# Fitting a nanobody to ribosomal protein uS8

An arginine sits in a surface loop of the small ribosomal subunit protein uS8, offering a positive charge, a long aliphatic stem and backbone groups able to form hydrogen bonds. Beside it lies a sheet with exposed hydrophobic side chains and charged margins. This site, on uS8 from a PVC group bacterium, was the target for a 118-residue nanobody. All structures and binding effects described here were computed, not measured.

Target sequence: MSLSDPIADLLTRIRNAKSARHRFVVFRPSKVKLAVIKVLQENGFVGECLVNEEKREARLFLKYANGREPVLKGLKRMSSPSARQYVGYLEIPIVYGGMGVAIVSTSKGIRDGKAARRDRLGGELLCVVW

Starting nanobody: QVQLVESGGGLVQAGGSLRLSCVVSGSVSSDSYYGWYRQAPGKQRELVAAIFADGTTGYVDSVKGRFTISKDNAKKTVYLQMNSLKPEDTADYFCNLNHLYGRALDVWGQGTQVTVSS

Predicted complex (target, then binder):
Amino acid sequence: MSLSDPIADLLTRIRNAKSARHRFVVFRPSKVKLAVIKVLQENGFVGECLVNEEKREARLFLKYANGREPVLKGLKRMSSPSARQYVGYLEIPIVYGGMGVAIVSTSKGIRDGKAARRDRLGGELLCVVW
Amino acid sequence: QVQLVESGGGLVQAGGSLRLSCVVSGSVSSDSYYGWYRQAPGKQRELVAAIFADGTTGYVDSVKGRFTISKDNAKKTVYLQMNSLKPEDTADYFCNLNHLYGRALDVWGQGTQVTVSS
Repeated sequence: MSLSDPIADLLTRIRNAKSARHRFVVFRPSKVKLAVIKVLQENGFVGECLVNEEKREARLFLKYANGREPVLKGLKRMSSPSARQYVGYLEIPIVYGGMGVAIVSTSKGIRDGKAARRDRLGGELLCVVW
Repeated sequence: QVQLVESGGGLVQAGGSLRLSCVVSGSVSSDSYYGWYRQAPGKQRELVAAIFADGTTGYVDSVKGRFTISKDNAKKTVYLQMNSLKPEDTADYFCNLNHLYGRALDVWGQGTQVTVSS
């Protein structure tokens, strides 16, 4: 298994688990992955993330409305190792009129686009979600 | 009909310990998992720890290293050992049972109150 893009791997695992209506997604945690997940949690897209440090395993609970409709509708990897995407704070996309979220890696850590713009921080556009 | 009954809550000083118990009655399928949730006044109920069917445990960051979830299959009891308690751990604590996959099972106990004083 190649892990040349661990963020893309995480997003793929989430997408597959959501499509299958699983209660949680299993993944190997890292500081970057957990920081991305924290942004998703703060924006209400996903539930709690449980970590087992002995197994180096994490389980992120997914949210569903009306019993079956995923709260997280979609995810798109933007920057990649082969084609990095950098934006200034004014160039951070507003996803679906603010209904979605851009996730940006800034010099002060990983932020959603609204927070990055407010703090005048640009950086690498990691992904967008809705 | 599965029922969950929590016990072990109470008043404790910061730095202290409590062990919560969740006694399970009825038939529980092998694809079920247990979670401990808590709800502080004015806040939403949040998951803090879970023990899955394969015995794997998991914790949220705010309780990692301080809380331990376990189960005793012979006693049909799920435990939450809470050490190094802080005032922010004050909440009603609930035991929850759910299925890993398939049709929803969402069984809750009535809760047990934990108050951590400074």

Numbering runs sequentially along each chain rather than following an antibody scheme. Replacements are always in the nanobody, and target residues are marked as such.

At the start, the nanobody's CDR3 lay along the target loop holding that arginine, R23. Y33 of CDR1, F52 of CDR2 and framework L47 shared a hydrophobic patch formed by the target's F24, L50 and F61. The nanobody's Y59 paired backbone to backbone with target V51, while its D54 and K64 formed salt bridges with target R59 and E53, respectively.

## CDR2 against the sheet

The first candidate carried G58V, at a CDR2 glycine that only grazed target L50 and V51. It was a far poorer predicted binder than the start, and no reliable pose emerged. The glycine adjoins the backbone pairing made by nanobody Y59, where a branched side chain may not have had room.

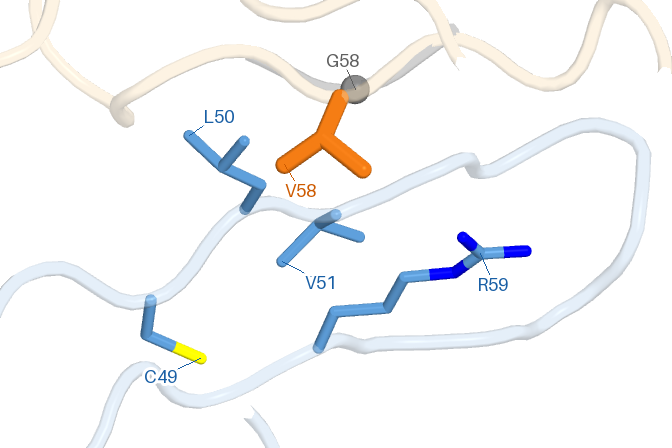
G58V laid onto the earlier pose near target L50 and V51, with the old side chain gray, the new one orange and target residues blue. Only one of the repeated predictions is pictured each time, with dashes for its possible hydrogen bonds; some don't hold up in repeat predictions, and the text doesn't count them.

F52I/N98Y changed the phenylalanine that rested on target F24, L50, R59 and F61, together with a CDR3 asparagine that brushed target R23. This too gave a far poorer predicted binder, with no dependable placement. Losing a broad aromatic face from the patch was a plausible cause, although the tyrosine may have contributed.

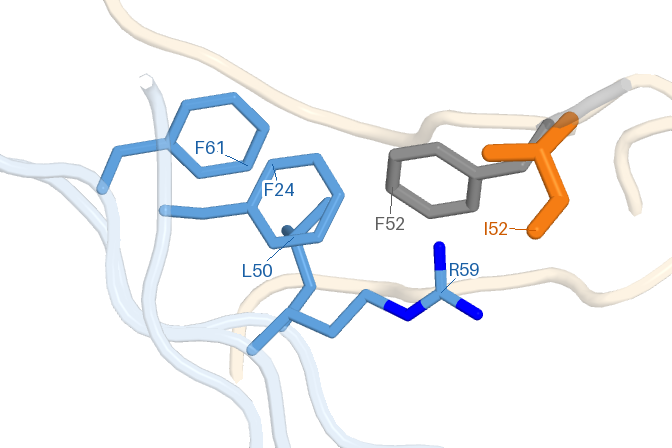
F52I laid onto the earlier pose, with target F24, L50, R59 and F61.

## Around the target's R23

L105E replaced a CDR3 leucine that scarcely reached target R23. The candidate was a better predicted binder and became the best design so far. The glutamate made no steady contact itself, but nanobody D106 gained a salt bridge with target R23, and nanobody Y33 now reached target F24. The benefit therefore seemed indirect, perhaps a change in how CDR3 settled.

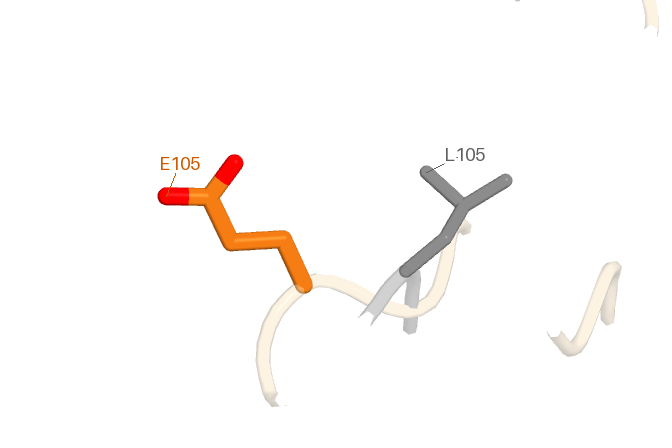
L105E, with no target residue near enough to be drawn.

Y33F/G102A altered the tyrosine lying against target R23, F24 and F61, and a CDR3 glycine whose backbone hydrogen-bonded to target R68. The result was a far better predicted binder, and both replacements were carried forward. F33 kept the tyrosine's partners without its hydroxyl. A102 kept the bond to target R68, touched target Y64 and paired with the backbone of target R21. The nanobody's L100 also gained a backbone pairing with target R23, and its N98 settled against that arginine. A less polar ring and a less flexible loop could both have helped; their effects were not separated.

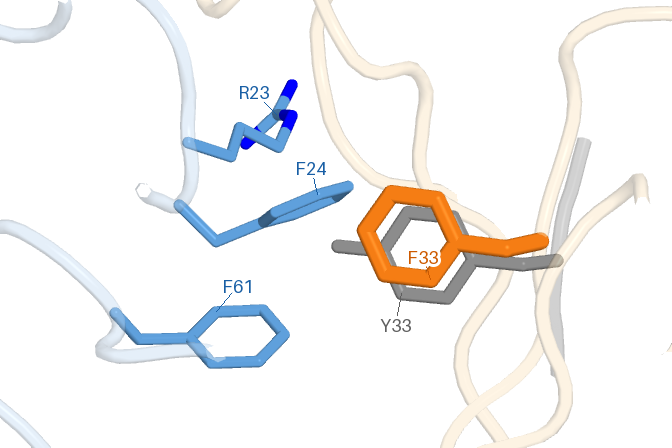
Y33F beside target R23, F24 and F61.

## The sheet and its hydrophobic patch

T56Y/G58K combined a change at the glycine near target L50 and V51 with one at a CDR2 threonine that touched target N52, K55 and R59 and hydrogen-bonded to that K55. Against the best design so far, it was a far poorer predicted binder. No trustworthy pose was found, but the earlier valine result cast suspicion on the lysine.

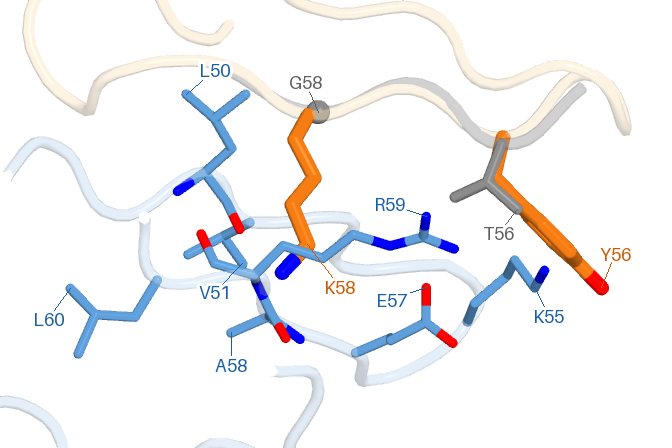
T56Y/G58K laid onto the earlier pose, near target L50, V51, K55, E57 and R59.

F33W enlarged the ring that contacted target R23, F24 and F61. That single replacement made a far poorer predicted binder. Tryptophan still met target F24 and F61, but neither it nor nanobody N98 lay against target R23 any longer. The space apparently suited one ring better than two fused rings.

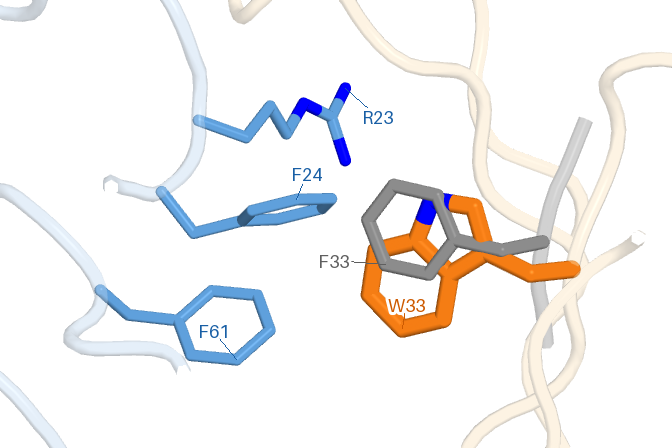
F33W with target R23, F24 and F61.

G58V was then tried on the best design so far, where the glycine still only skimmed target L50 and V51. Once again the candidate was a far poorer predicted binder. This time there was a pose to inspect: valine touched target L50, but nanobody L47 lost its contacts with target E48 and F61, and nanobody D54 came near the like-charged target E57. The added bulk seemed to push the neighboring surface out of position.

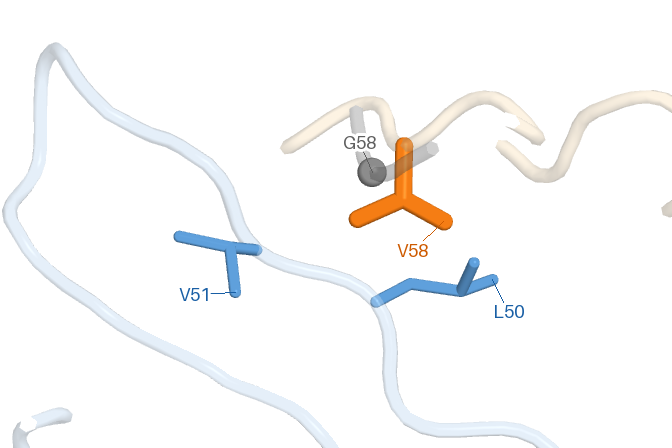
G58V beside target L50 and V51.

G58M/R103W changed the same glycine and a CDR3 arginine that leaned on target R68 and bonded to it through the backbone. A poorer predicted binder resulted. Methionine spread over target L50, N52 and E57 to R59, while tryptophan lay against target R21. However, nanobody Y59 lost its pairing with target V51, and nanobody F52 left target L50. The new contacts probably did not repay those they displaced.

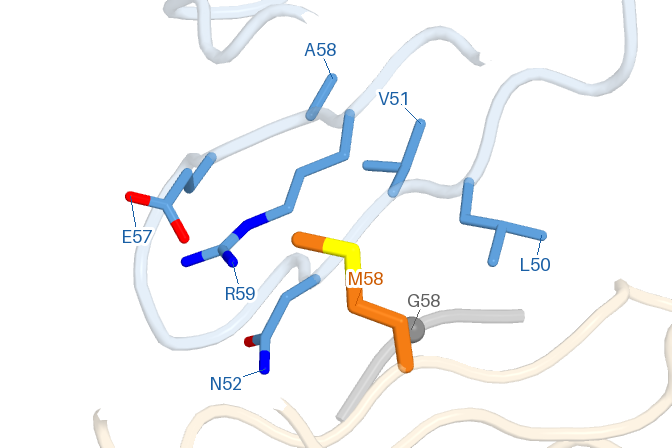
G58M among target L50, V51, N52, E57, A58 and R59.

## The CDR3 loop and the edge of the site

T56Y/L100F/Y101S replaced the threonine bonded to target K55, a leucine resting on target H22 and F24, and a tyrosine against target H22. The candidate was a comparable predicted binder and was not carried forward. Y56 hydrogen-bonded to the backbone of target L50, N52 and E57, F100 preserved the leucine's contacts, and S101 made little contact. Nanobody Y59 lost its backbone pairing, so gains and losses may have cancelled. Tyrosine could evidently be accommodated at 56, which strengthened the case against the earlier G58K.

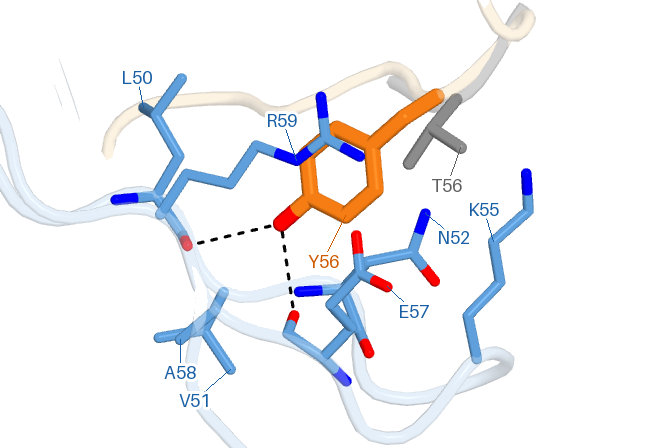
T56Y near target L50, N52, K55, E57 and R59.

L100R put a charge in place of the leucine that covered target H22 and F24 and paired with the backbone of target R23. As a predicted binder, it was about level with the best design so far, which was retained. Arginine gave up the side-chain contacts but kept the backbone pairing, as phenylalanine had. The main chain thus seemed to matter more here than the side chain.

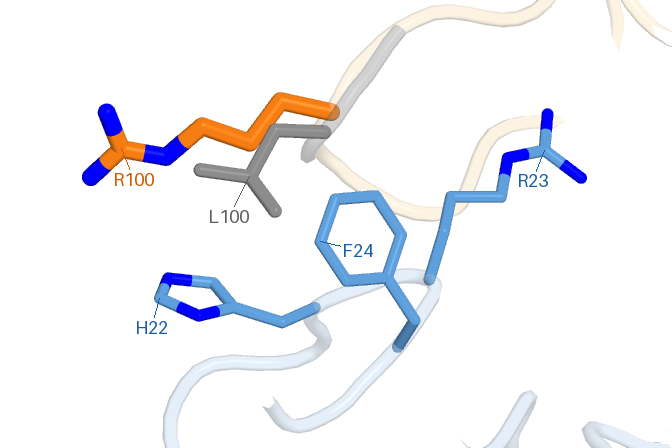
L100R with target H22, R23 and F24.

A102V/R103D/D106Q changed the alanine contacting target R21, Y64 and R68, the arginine against target R68, and the aspartate bridged to target R23. This candidate was a better predicted binder and became the best design so far. Valine kept the backbone pairing with target R21, nestled against target R21, R23 and Y64, and added a backbone hydrogen bond to that R23. D103 had no steady partner, Q106 gave up the salt bridge, and nanobody F33 no longer lay against target R23. Valine's fuller fit may have helped, as may removing a positive charge near several target arginines, but no replacement was isolated.

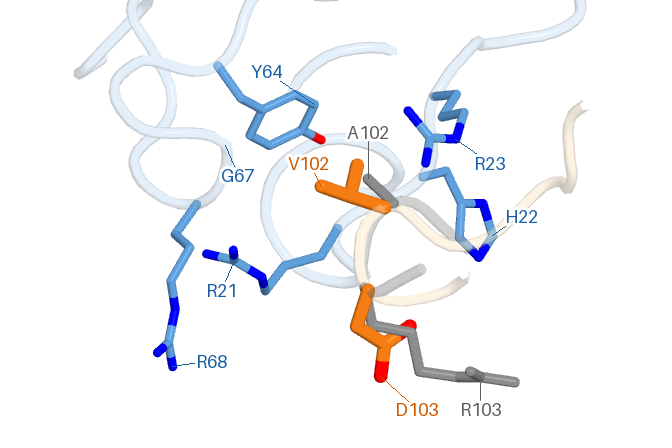
A102V/R103D near target R21, R23, Y64 and R68.

G58S/Y101H placed a small polar side chain at the glycine beside target L50 and V51, and exchanged the tyrosine on target H22. It proved a poorer predicted binder. Histidine kept that contact and added a backbone hydrogen bond to target R23. Serine touched target L50, while nanobody F52 lost it. This echoed the methionine candidate and suggested that even serine was intrusive, although histidine could not be cleared.

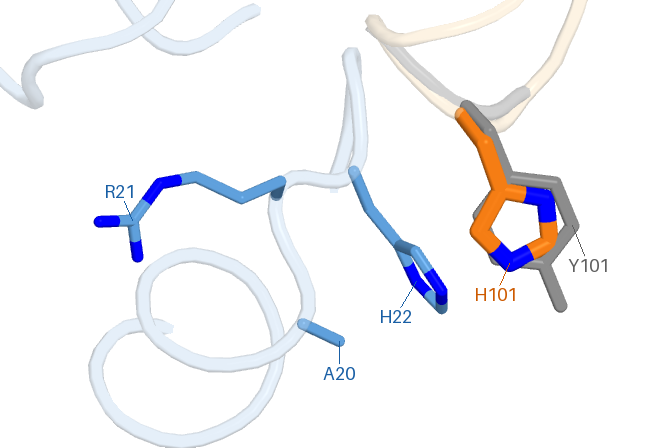
Y101H beside target A20, R21 and H22.

D54F/T56W removed an aspartate that formed salt bridges with target K55 and R59, and the threonine touching target N52 and K55. The predicted binder was neither clearly better nor poorer, and the best design so far stood. F54 found no steady partner, whereas W56 stretched across target L50, N52 and E57 to R59 and hydrogen-bonded to that E57. Its broad contact may have offset the lost salt bridges and the separation of nanobody F52 from target L50.

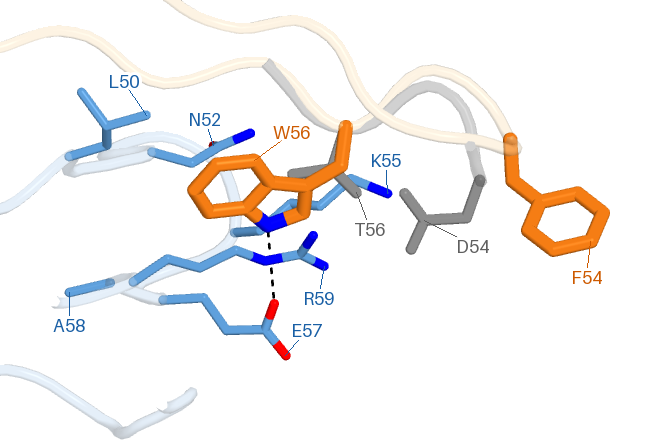
D54F/T56W with target L50, N52, K55, E57 and R59.

## Side chains facing the patch and the loop

A50I/V102W enlarged a CDR2 alanine that just reached target L50 and the valine seated against target R21, R23 and Y64. The pair produced a far poorer predicted binder. Both gained contacts, isoleucine with target L50 and F61, and tryptophan with target G67 and R68. Yet nanobody L47 lost its hydrogen bond to target E48 and its contact with target F61, and nanobody Y59 lost its backbone pairing. Either larger residue could have levered the nanobody away from the sheet.

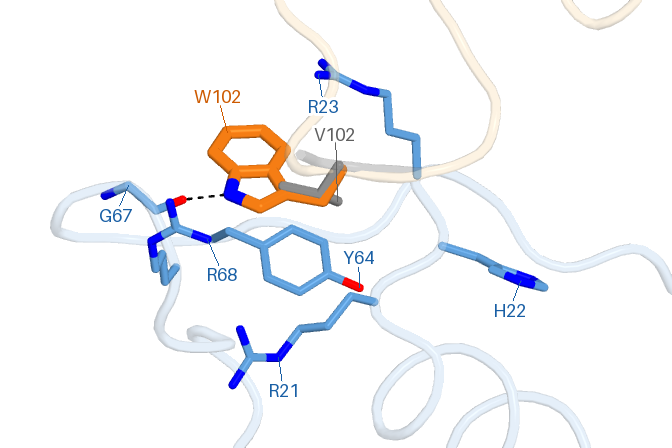
V102W among target R21, R23, Y64, G67 and R68.

F52W/T56E/L100Y changed the phenylalanine on the hydrophobic patch, the threonine bonded to target K55, and the leucine on target H22 and F24. The candidate was a far poorer predicted binder. Tryptophan kept all the phenylalanine's partners, and tyrosine kept the backbone pairing with target R23. Glutamate formed salt bridges with target K55 and R59 but sat close to target E57, while nanobody D54 lost its bridge to target R59. Crowded negative charge or an oversized ring may have been responsible; the contacts did not settle which.

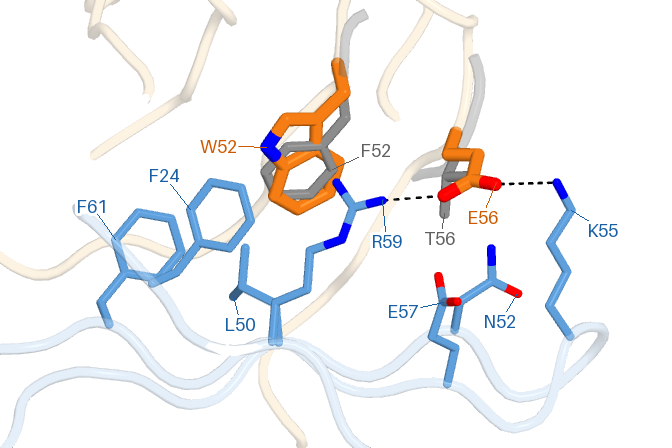
F52W/T56E with target F24, L50, K55, E57, R59 and F61.

F52E/H99W/Q106D replaced that same phenylalanine, a histidine whose backbone bonded to target R23, and the glutamine at the fringe of that arginine. What followed was a far poorer predicted binder without a credible pose. Aspartate at 106 had been present in well-placed designs, so a charge on the hydrophobic patch or the bulky tryptophan was the likelier cause.

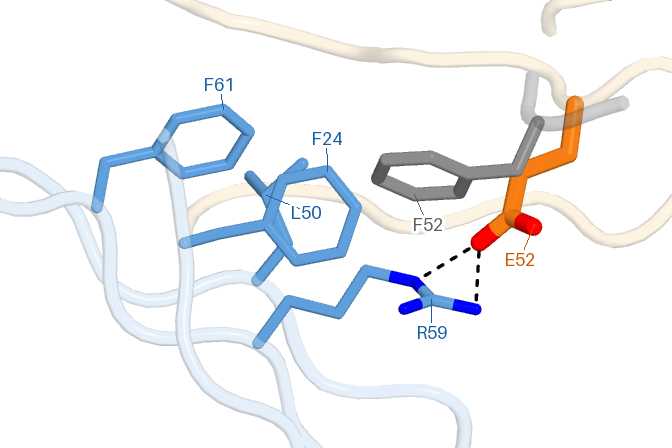
F52E facing target F24, L50, R59 and F61.

F52R/G58A changed the ring on target F24, L50, R59 and F61, and added a methyl group at the glycine near target L50 and V51. It was a far poorer predicted binder, and its position on the target remained uncertain. Arginine would have brought positive charge onto the patch beside target R59, and alanine may have added crowding.

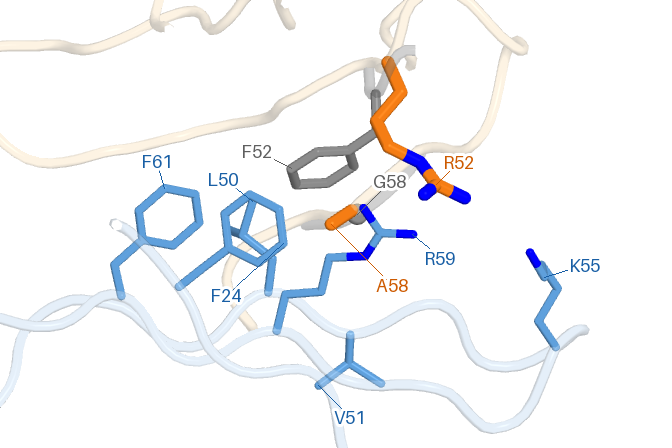
F52R/G58A laid onto the earlier pose, with target F24, L50, V51, R59 and F61.

## The whole interface

The best design overall came from the A102V/R103D/D106Q candidate and differed from the start by Y33F/G102V/R103D/L105E/D106Q. It was a far better predicted binder than the starting nanobody, with a confidently modelled interface.

Final nanobody: QVQLVESGGGLVQAGGSLRLSCVVSGSVSSDSFYGWYRQAPGKQRELVAAIFADGTTGYVDSVKGRFTISKDNAKKTVYLQMNSLKPEDTADYFCNLNHLYVDAEQVWGQGTQVTVSS

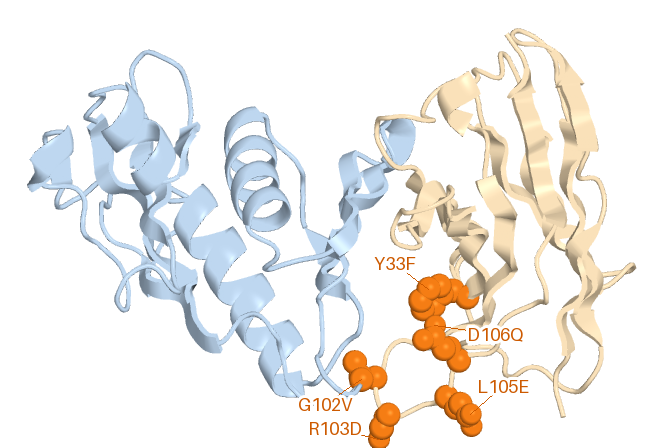
The final complex, with the target pale blue, the nanobody pale orange and the side chains that differ from the start as orange spheres.

The predictions favored covering the target's F24, L50 and F61 with the nanobody's F33, L47 and F52. Tryptophan was disfavored at 33, and every candidate that changed F52 was a far poorer predicted binder, though none changed it alone. Close approach to the sheet appeared to call for glycine at 58 and perhaps alanine at 50, leaving nanobody Y59 free to pair with target V51. At the margins, the nanobody's D54 and K64 supplied complementary charges, while position 56 accepted threonine or, alongside other replacements, a large aromatic.

Along the target's R21 to R23, the predictions favored backbone hydrogen bonds from CDR3, with a modest hydrophobic side chain such as valine at 102 and some latitude at 100. The best design also had acidic residues at 103 and 105, neither with a steady target contact. The things to avoid were charge on the hydrophobic patch and extra bulk that gained local contacts at the expense of the fit against the sheet.